# Shaping a nanobody against a DjlA-like domain

The target is a co-chaperone DjlA N-terminal domain-containing protein from Pseudomonadota.

Target sequence: MLARRELDAQEALVCTMVLVAAADGRMSDREIGVMSGLVQTLPVFHTFSSEQLQSATGMAAELLGQEDGLAQAARLIRAALGDRLRETAYALACEVIAADHAVGQTALQMLDFVRTELHLDPLVAAALERGVRARYQTA

Starting nanobody, numbered sequentially along the chain: QVQLVESGGGLVQPGGSLRLSCAASRSISGFVAVGWYRQAPGKERESVASHTLGYFEHYADSVKGRFTISRDNAKNTVYLQMNSLKPEDTAVYYCTTKDGFRPRRSWGQGTQVTVSS

Here is the predicted structure of the unmutated complex.
């Protein structure tokens, strides 16, 4: 079977969220719920249905299960996203981490991998991390 | 390095059932993917069933509704329940796993399934 050759931008954003959500090798209804909430509220996902989210999430999972799947995912995401949407992708990855309070070392390593593979300016990445974290602070 | 040992293959009549087991040498709870491939003589190895991220199941169209993948994390074992077997299911069945996001999959030695009268 031929590997998937291209992602559209919405699929690439979902795939980015899956990388971070499943950084420990597993996903659950909790992580899918977090992703669903983000997709429902953002303009970039205008007209993106729950069926498309389920399909894109499943495709991303299958890709990650292949030989060199993480490297392939990174290449496909990078090819699908221009500079502005790479910032969006990183912001979404930060959101997934912030909403999932079970943050471990593997999730932080995956976030660093995403930043690196998207070729983000370190100052931009730090600003996005901090801006997202501010939304989840308490007292 | 994980070692995978398949068992449960054999000769069965058309319409029969078999349950394949794949014992892993260590915990499979963190594996990104577990699955079954098969290879018939003269054909390329093909995916039969997979379970990824502990959540998604995928099946080849030719086996949908007849085969079920499952896992028992306590026993570090992956199963393939094969029902309504047909002669075209005759193949060597291989267990495969992917540990985390490491680049390479691990493969078992295979177990022969033969469906014939």
């Amino acid at each position: 079977m031929l590997a998937r050759r291209e992602l559209d931008a919405q699929e690439a954003l979902v795939c980015t969220m899956v990388l971070v959500a499943a950084a420990d090798g597993r996903m659950s209804d909790r992580e899918i719920g977090v992703m669903s909430g983000l997709v429902q509220t953002l303009p970039v996902f205008h007209t993106f249905s729950s069926e498309q989210l389920q399909s894109a999430t499943g495709m991303a999972a299958e890709l990650l299960g292949q030989e060199d799947g993480l490297a392939q995912a990174a290449r496909l995401i990078r090819a699908a996203l221009g500079d502005r949407l790479r910032e969006t992708a990183y912001a979404l990855a930060c959101e997934v981490i912030a909403a999932d309070h079970a943050v471990g070392q593997t999730a932080l390593q995956m976030l660093d991998f995403v930043r690196t593979e998207l070729h983000l300016d370190p100052l931009v990445a730090a600003a996005l991390e901090r801006g997202v974290r501010a939304r989840y602070q308490t007292a | 390095q994980v070692q995978l040992v398949e068992s449960g293959g054999g000769l069965v009549q058309p319409g029969g059932s078999l349950r394949l087991s794949c014992a892993a040498s260590r915990s499979i709870s963190g594996f990104v993917a577990v699955g079954w491939y098969r290879q018939a003589p003269g054909k390329e190895r093909e995916s039969v069933a997979s379970h990824t991220l502990g959540y998604f199941e995928h099946y080849a169209d030719s086996v949908k509704g007849r085969f079920t993948i499952s896992r028992d994390n306590a026993k570090n074992t992956v199963y393939l329940q094969m029902n309504s077997l047909k002669p075209e299911d005759t193949a060597v069945y291989y267990c495969t796993t992917k540990d985390g996001f490491r680049p390479r999959r691990s493969w078992g030695q295979g177990t022969q399934v033969t469906v014939s009268s």

All structures and binding effects described here were computed, not measured.

## 1. L53N and R105S

The first candidate changed two binder residues. Leu53, in CDR2, lay against the target's Ala22, Gly25, Arg26, Met27 and Ala61, with a backbone hydrogen bond to Met27. Arg105, in CDR3, hydrogen-bonded to the target's Gly65 and Glu67.

Computed binding fell far below that of the starting design, which remained the running best. No reliable complex emerged. Polar asparagine may suit leucine's largely nonpolar site poorly, but the two effects could not be separated.

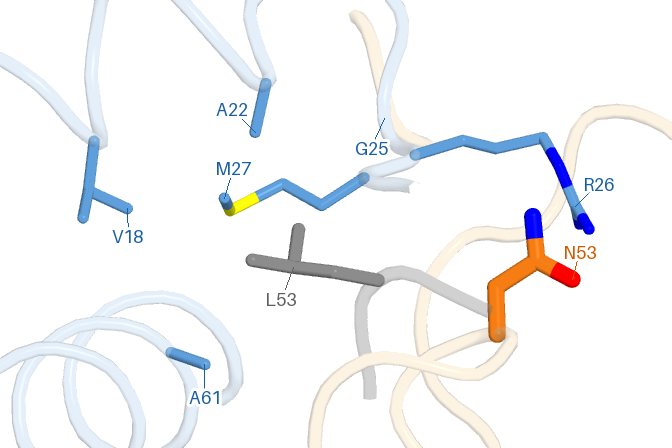
L53N laid onto the earlier design's pose near Ala22, Met27 and Ala61, with the old side chain gray, the new one orange and target residues blue. These views use one predicted model apiece and draw its polar contacts as dashes; only those that persist from model to model count as bonds in the text.

## 2. L53V

Valine replaced the binder's Leu53 between the target's Gly25–Met27 loop and Ala61. This candidate was a far poorer predicted binder, with no dependable pose. Valine is hydrophobic too, so its shorter reach or its branching next to the backbone probably mattered.

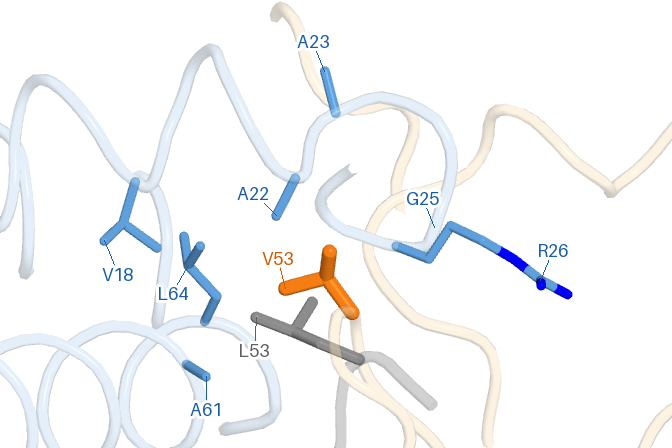
L53V near the target's Ala22, Gly25, Arg26 and Ala61.

## 3. F101G and R104N

In CDR3, Phe101 covered the target's Ala22, Ala23, Leu64, Leu70 and Met110, while Arg104 only grazed Glu67. The pair of mutations was predicted to weaken binding greatly, and the nanobody's placement became uncertain. Stripping the ring from a hydrophobic patch was the likelier cause, though neither mutation was isolated.

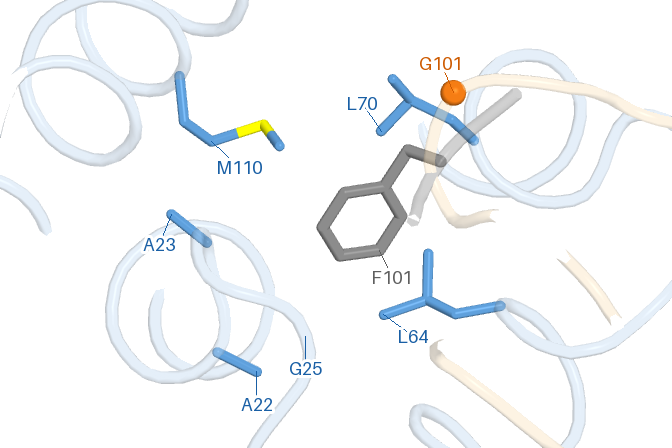
F101G laid onto the earlier design's pose near the target's Ala23, Leu64, Leu70 and Met110.

## 4. K98L

Lys98 of CDR3 rested against the target's Gly65 and Gln66, where a helix gives way to a loop. With leucine there, computed binding dropped sharply and no credible pose was found. A flexible, charged side chain may suit this polar edge better than a branched hydrocarbon.

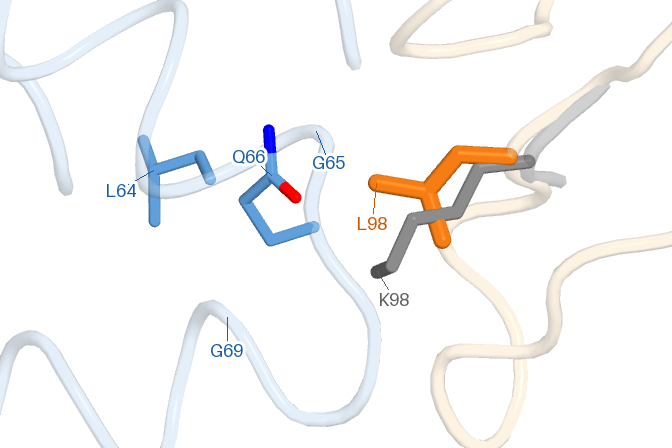
K98L laid onto the earlier design's pose near the target's Gly65 and Gln66.

## 5. Y55F

Tyr55 of CDR2 touched the target's Met27, Ser28, Asp29 and Ile32 and hydrogen-bonded to Asp29. The phenylalanine candidate was predicted to bind far worse and had no trustworthy pose. Only the hydroxyl had been removed, suggesting that the bond to Asp29 was important.

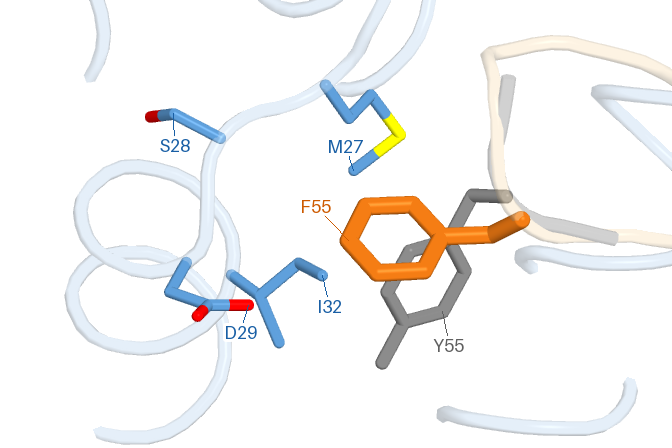
Y55F near the target's Met27, Asp29 and Ile32.

## 6. G54N and H58F

Both CDR2 residues made only glancing contact: Gly54 with the target's Gly25–Met27 loop, and His58 with Gly58 and Glu62. Together the mutations were predicted to strengthen binding, and this candidate became the running best.

Asn54 leaned on the target's Arg26, and Phe58 settled against Gly58, Ala61 and Glu62, although the binder's Arg105 lost contacts with Glu67. Glycine and alanine leave a flat helix surface that a ring can plausibly cover, but either mutation could have supplied the gain.

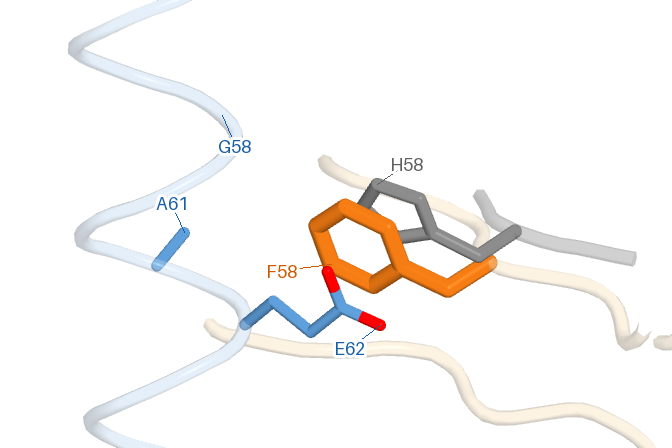
H58F beside the target's Gly58, Ala61 and Glu62.

## 7. F101V

This candidate put valine in place of the binder's Phe101, on the patch around the target's Leu64, Leu70 and Met110. Computed binding went down steeply, leaving no convincing complex. A small hydrophobic side chain apparently could not stand in for the broad ring.

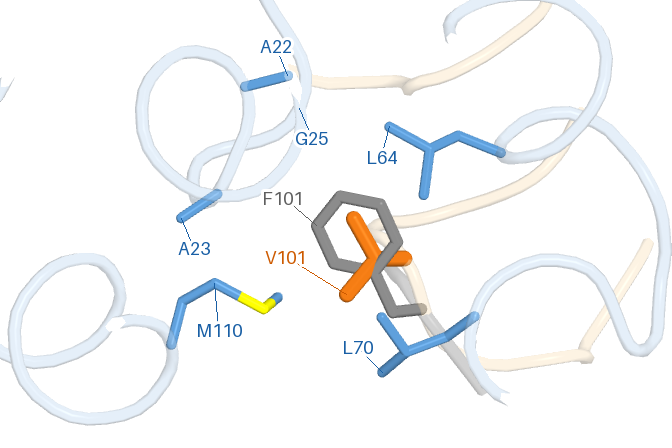
F101V near the target's Ala23, Leu64, Leu70 and Met110.

## 8. V32P and L53T

Val32 of CDR1 contacted the target's Leu64, and Leu53 sat between the Gly25–Met27 loop and Ala61. The double mutant was a much poorer predicted binder and could not be placed reliably. Proline may have distorted CDR1, but threonine resembles valine in shape, so the mutation at 53 could have been enough.

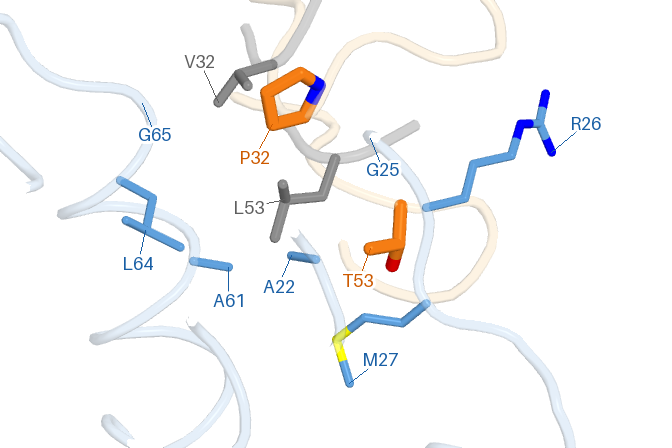
L53T and V32P near the target's Met27, Ala61 and Leu64.

## 9. G100L

Gly100 of CDR3 had no lasting contact with the target. Leucine there was predicted to strengthen binding and joined the running best.

Leu100 nestled against the target's Ala23, Leu64 and Met110. The neighboring Phe101 gave up Ala23 and Leu64 and gained Gln109, so the two side chains now shared the patch. Fuller hydrophobic coverage probably explained the gain. Elsewhere, Lys98 reached Glu67, Arg105 recovered its backbone bond to Glu67, and Tyr55 lost touch with Met27.

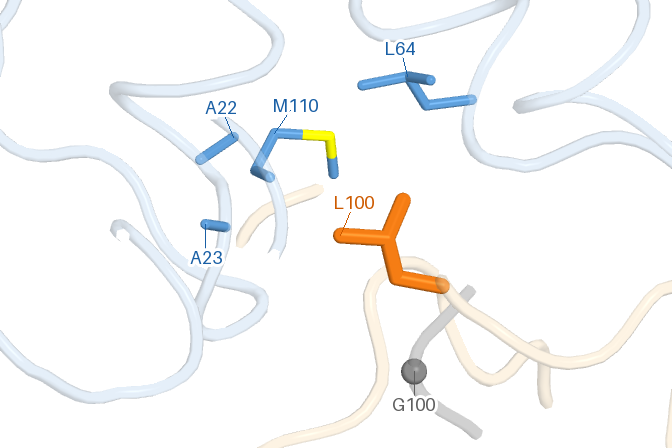
G100L among the target's Ala23, Leu64 and Met110.

## 10. F58W

The binder's Phe58 lay along the target helix at Gly58, Ala61 and Glu62. With tryptophan, the candidate was predicted to bind much worse. The new ring contacted the target's Met1 instead, and Leu53 lost Gly25. The larger indole seemingly did not fit where the phenyl ring had lain.

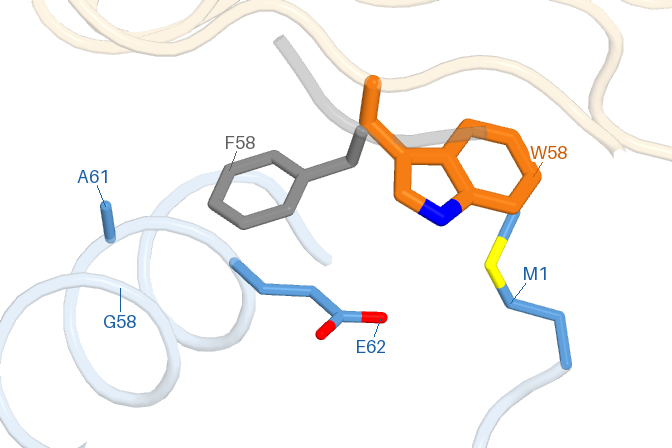
F58W with the target's Met1, Gly58, Ala61 and Glu62.

## 11. F31Y

Phe31 of CDR1 merely brushed the target's Gly25. Tyrosine left computed binding essentially unchanged and was not kept. It stayed just as peripheral, presumably leaving its hydroxyl without a partner on the target.

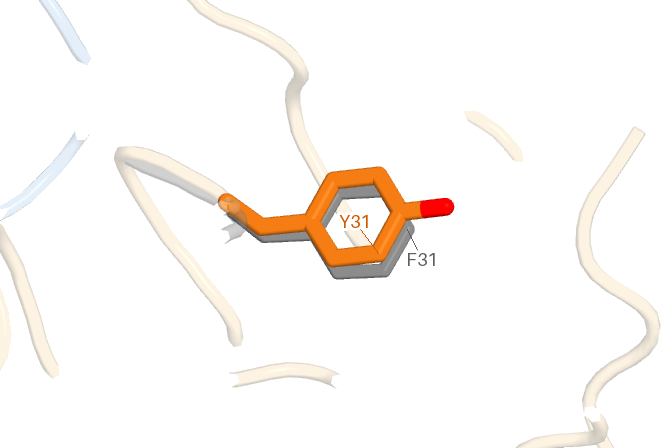
F31Y, with no target residue close enough to be drawn.

## 12. F58D and F101Y

The binder's Phe58 covered the target's Gly58, Ala61 and Glu62, while Phe101 now met Leu70, Gln109 and Met110. Changing both was predicted to weaken binding severely, and no reliable pose resulted. Aspartate might have been repelled by Glu62, or tyrosine's hydroxyl might have fitted the mostly nonpolar patch badly. Their contributions remained unresolved.

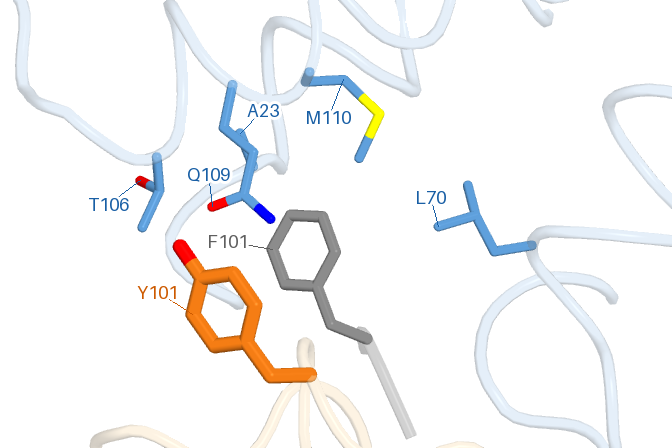
F101Y laid onto the earlier design's pose near the target's Leu70, Gln109 and Met110.

## 13. F101L

Here leucine replaced the binder's Phe101 against the target's Leu70, Gln109 and Met110. Computed binding went down. Leu101 only skimmed Leu70, and the binder's Phe56 lost contact with the target's Gly58. As with valine, hydrophobic character without the ring's size and reach seemed insufficient.

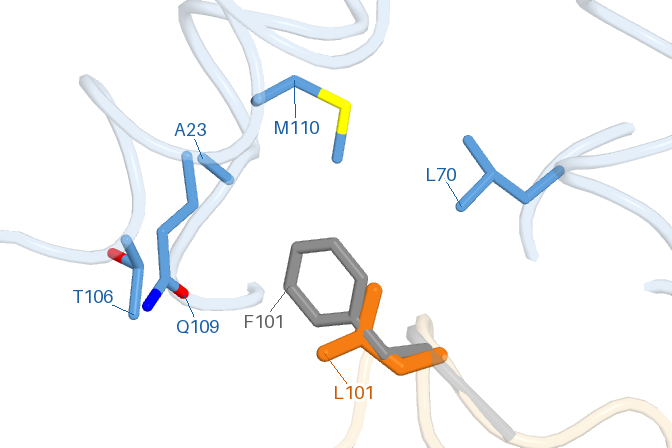
F101L near the target's Leu70, Gln109 and Met110.

## 14. L53G

This mutation removed the binder side chain that touched the target's Ala22, Gly25–Met27 loop and Ala61. The result was a far poorer predicted binder. Gly53 kept the backbone hydrogen bond to Met27 but none of the packing, and Lys98 lost Glu67. The backbone bond apparently could not make up for an empty site.

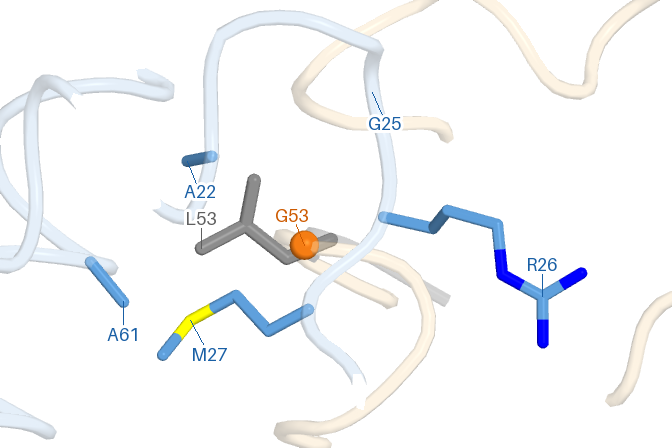
L53G near the target's Ala22, Gly25, Met27 and Ala61.

## 15. L53I

The binder's Leu53, set among the target's Ala22, Met27 and Ala61, became its isomer isoleucine. Computed binding fell a long way, and no dependable pose was obtained. Since size and hydrophobicity were preserved, the site probably required leucine's particular shape, which fits every substitution tried there.

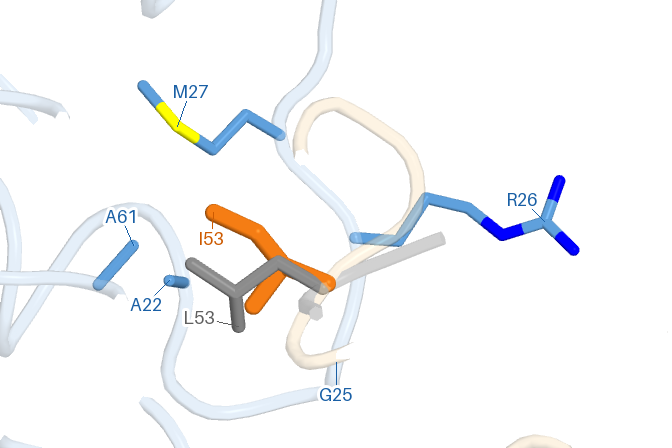
L53I near the target's Ala22, Gly25, Met27 and Ala61.

## 16. R105H

Arg105 of CDR3 hydrogen-bonded to the backbone of the target's Gly65 and, through its own backbone, to Glu67. The histidine candidate was a better predicted binder and became the running best.

His105 preserved both bonds, packed against Gln66 and Glu67, and added a hydrogen bond to Glu67. The binder's Arg104 also settled against Glu67, while Lys98 lost that contact. A compact polar ring may have matched this loop more closely than the long arginine, despite the latter's favorable charge.

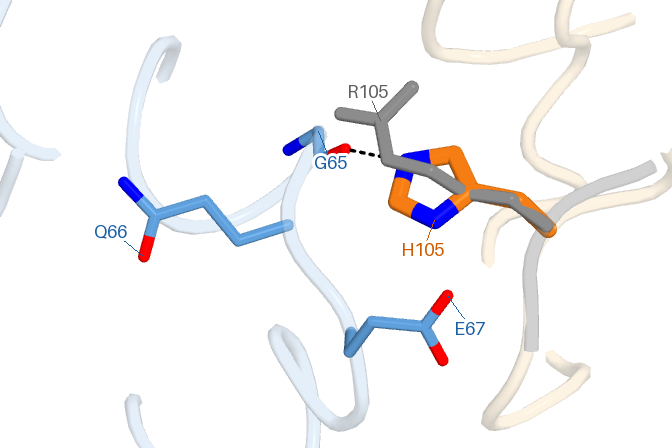
R105H beside the target's Gly65, Gln66 and Glu67.

## 17. F31L

Leucine replaced the binder's Phe31, which lay at the fringe near the target's Gly25. The candidate was predicted to bind about as well as the running best and was not adopted. Leu31 likewise made only faint contact with Gly25, and the binder's Thr52 lost Ala61. This position appeared to contribute little.

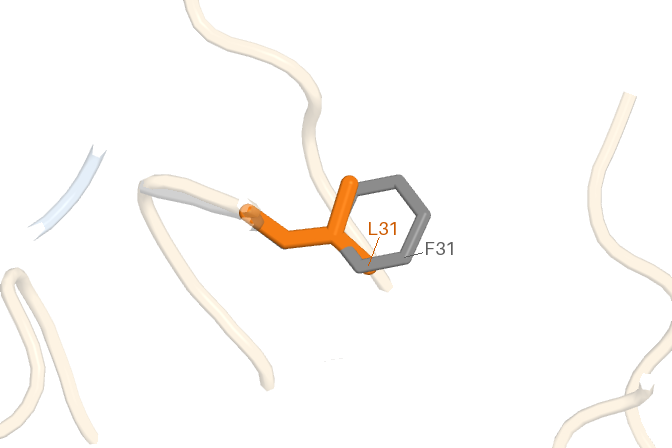
F31L, with no target residue near enough to be shown.

## What this target wants from a binder

The best design overall was candidate 16, carrying G54N, H58F, G100L and R105H. It was predicted to bind far better than the start, with a confidently modelled interface.

Final sequence: QVQLVESGGGLVQPGGSLRLSCAASRSISGFVAVGWYRQAPGKERESVASHTLNYFEFYADSVKGRFTISRDNAKNTVYLQMNSLKPEDTAVYYCTTKDLFRPRHSWGQGTQVTVSS

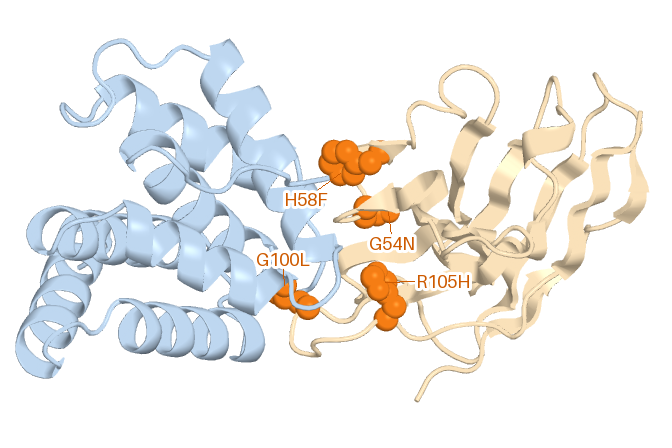
The final complex, with the target pale blue, the binder pale orange and side chains that differ from the start as orange spheres.

In CDR2, the predictions favored leucine specifically at 53, between the target's Gly25–Met27 loop and Ala61, and tyrosine at 55 to hydrogen-bond with Asp29. Phenylalanine at 58 suited the flat helix face at Gly58 and Ala61, although it arrived together with Asn54, which made no steady contact in the final model.

In CDR3, they favored leucine at 100 and phenylalanine at 101 to cover the hydrophobic patch formed by the target's Ala23, Leu64, Leu70 and Met110. The polar stretch from Gly65 to Asp68 was best served by lysine at 98 and hydrogen-bonding histidine at 105, alongside a backbone bond from Pro103 to Asp68.

The predictions argued against shrinking or reshaping Leu53, removing Tyr55's hydroxyl, enlarging Phe58 to tryptophan, putting leucine at 98, or trading Phe101 for a smaller side chain. Peripheral position 31 tolerated both substitutions tried. Computed gains came from filling underused positions and refining polar contacts while these anchors stayed in place.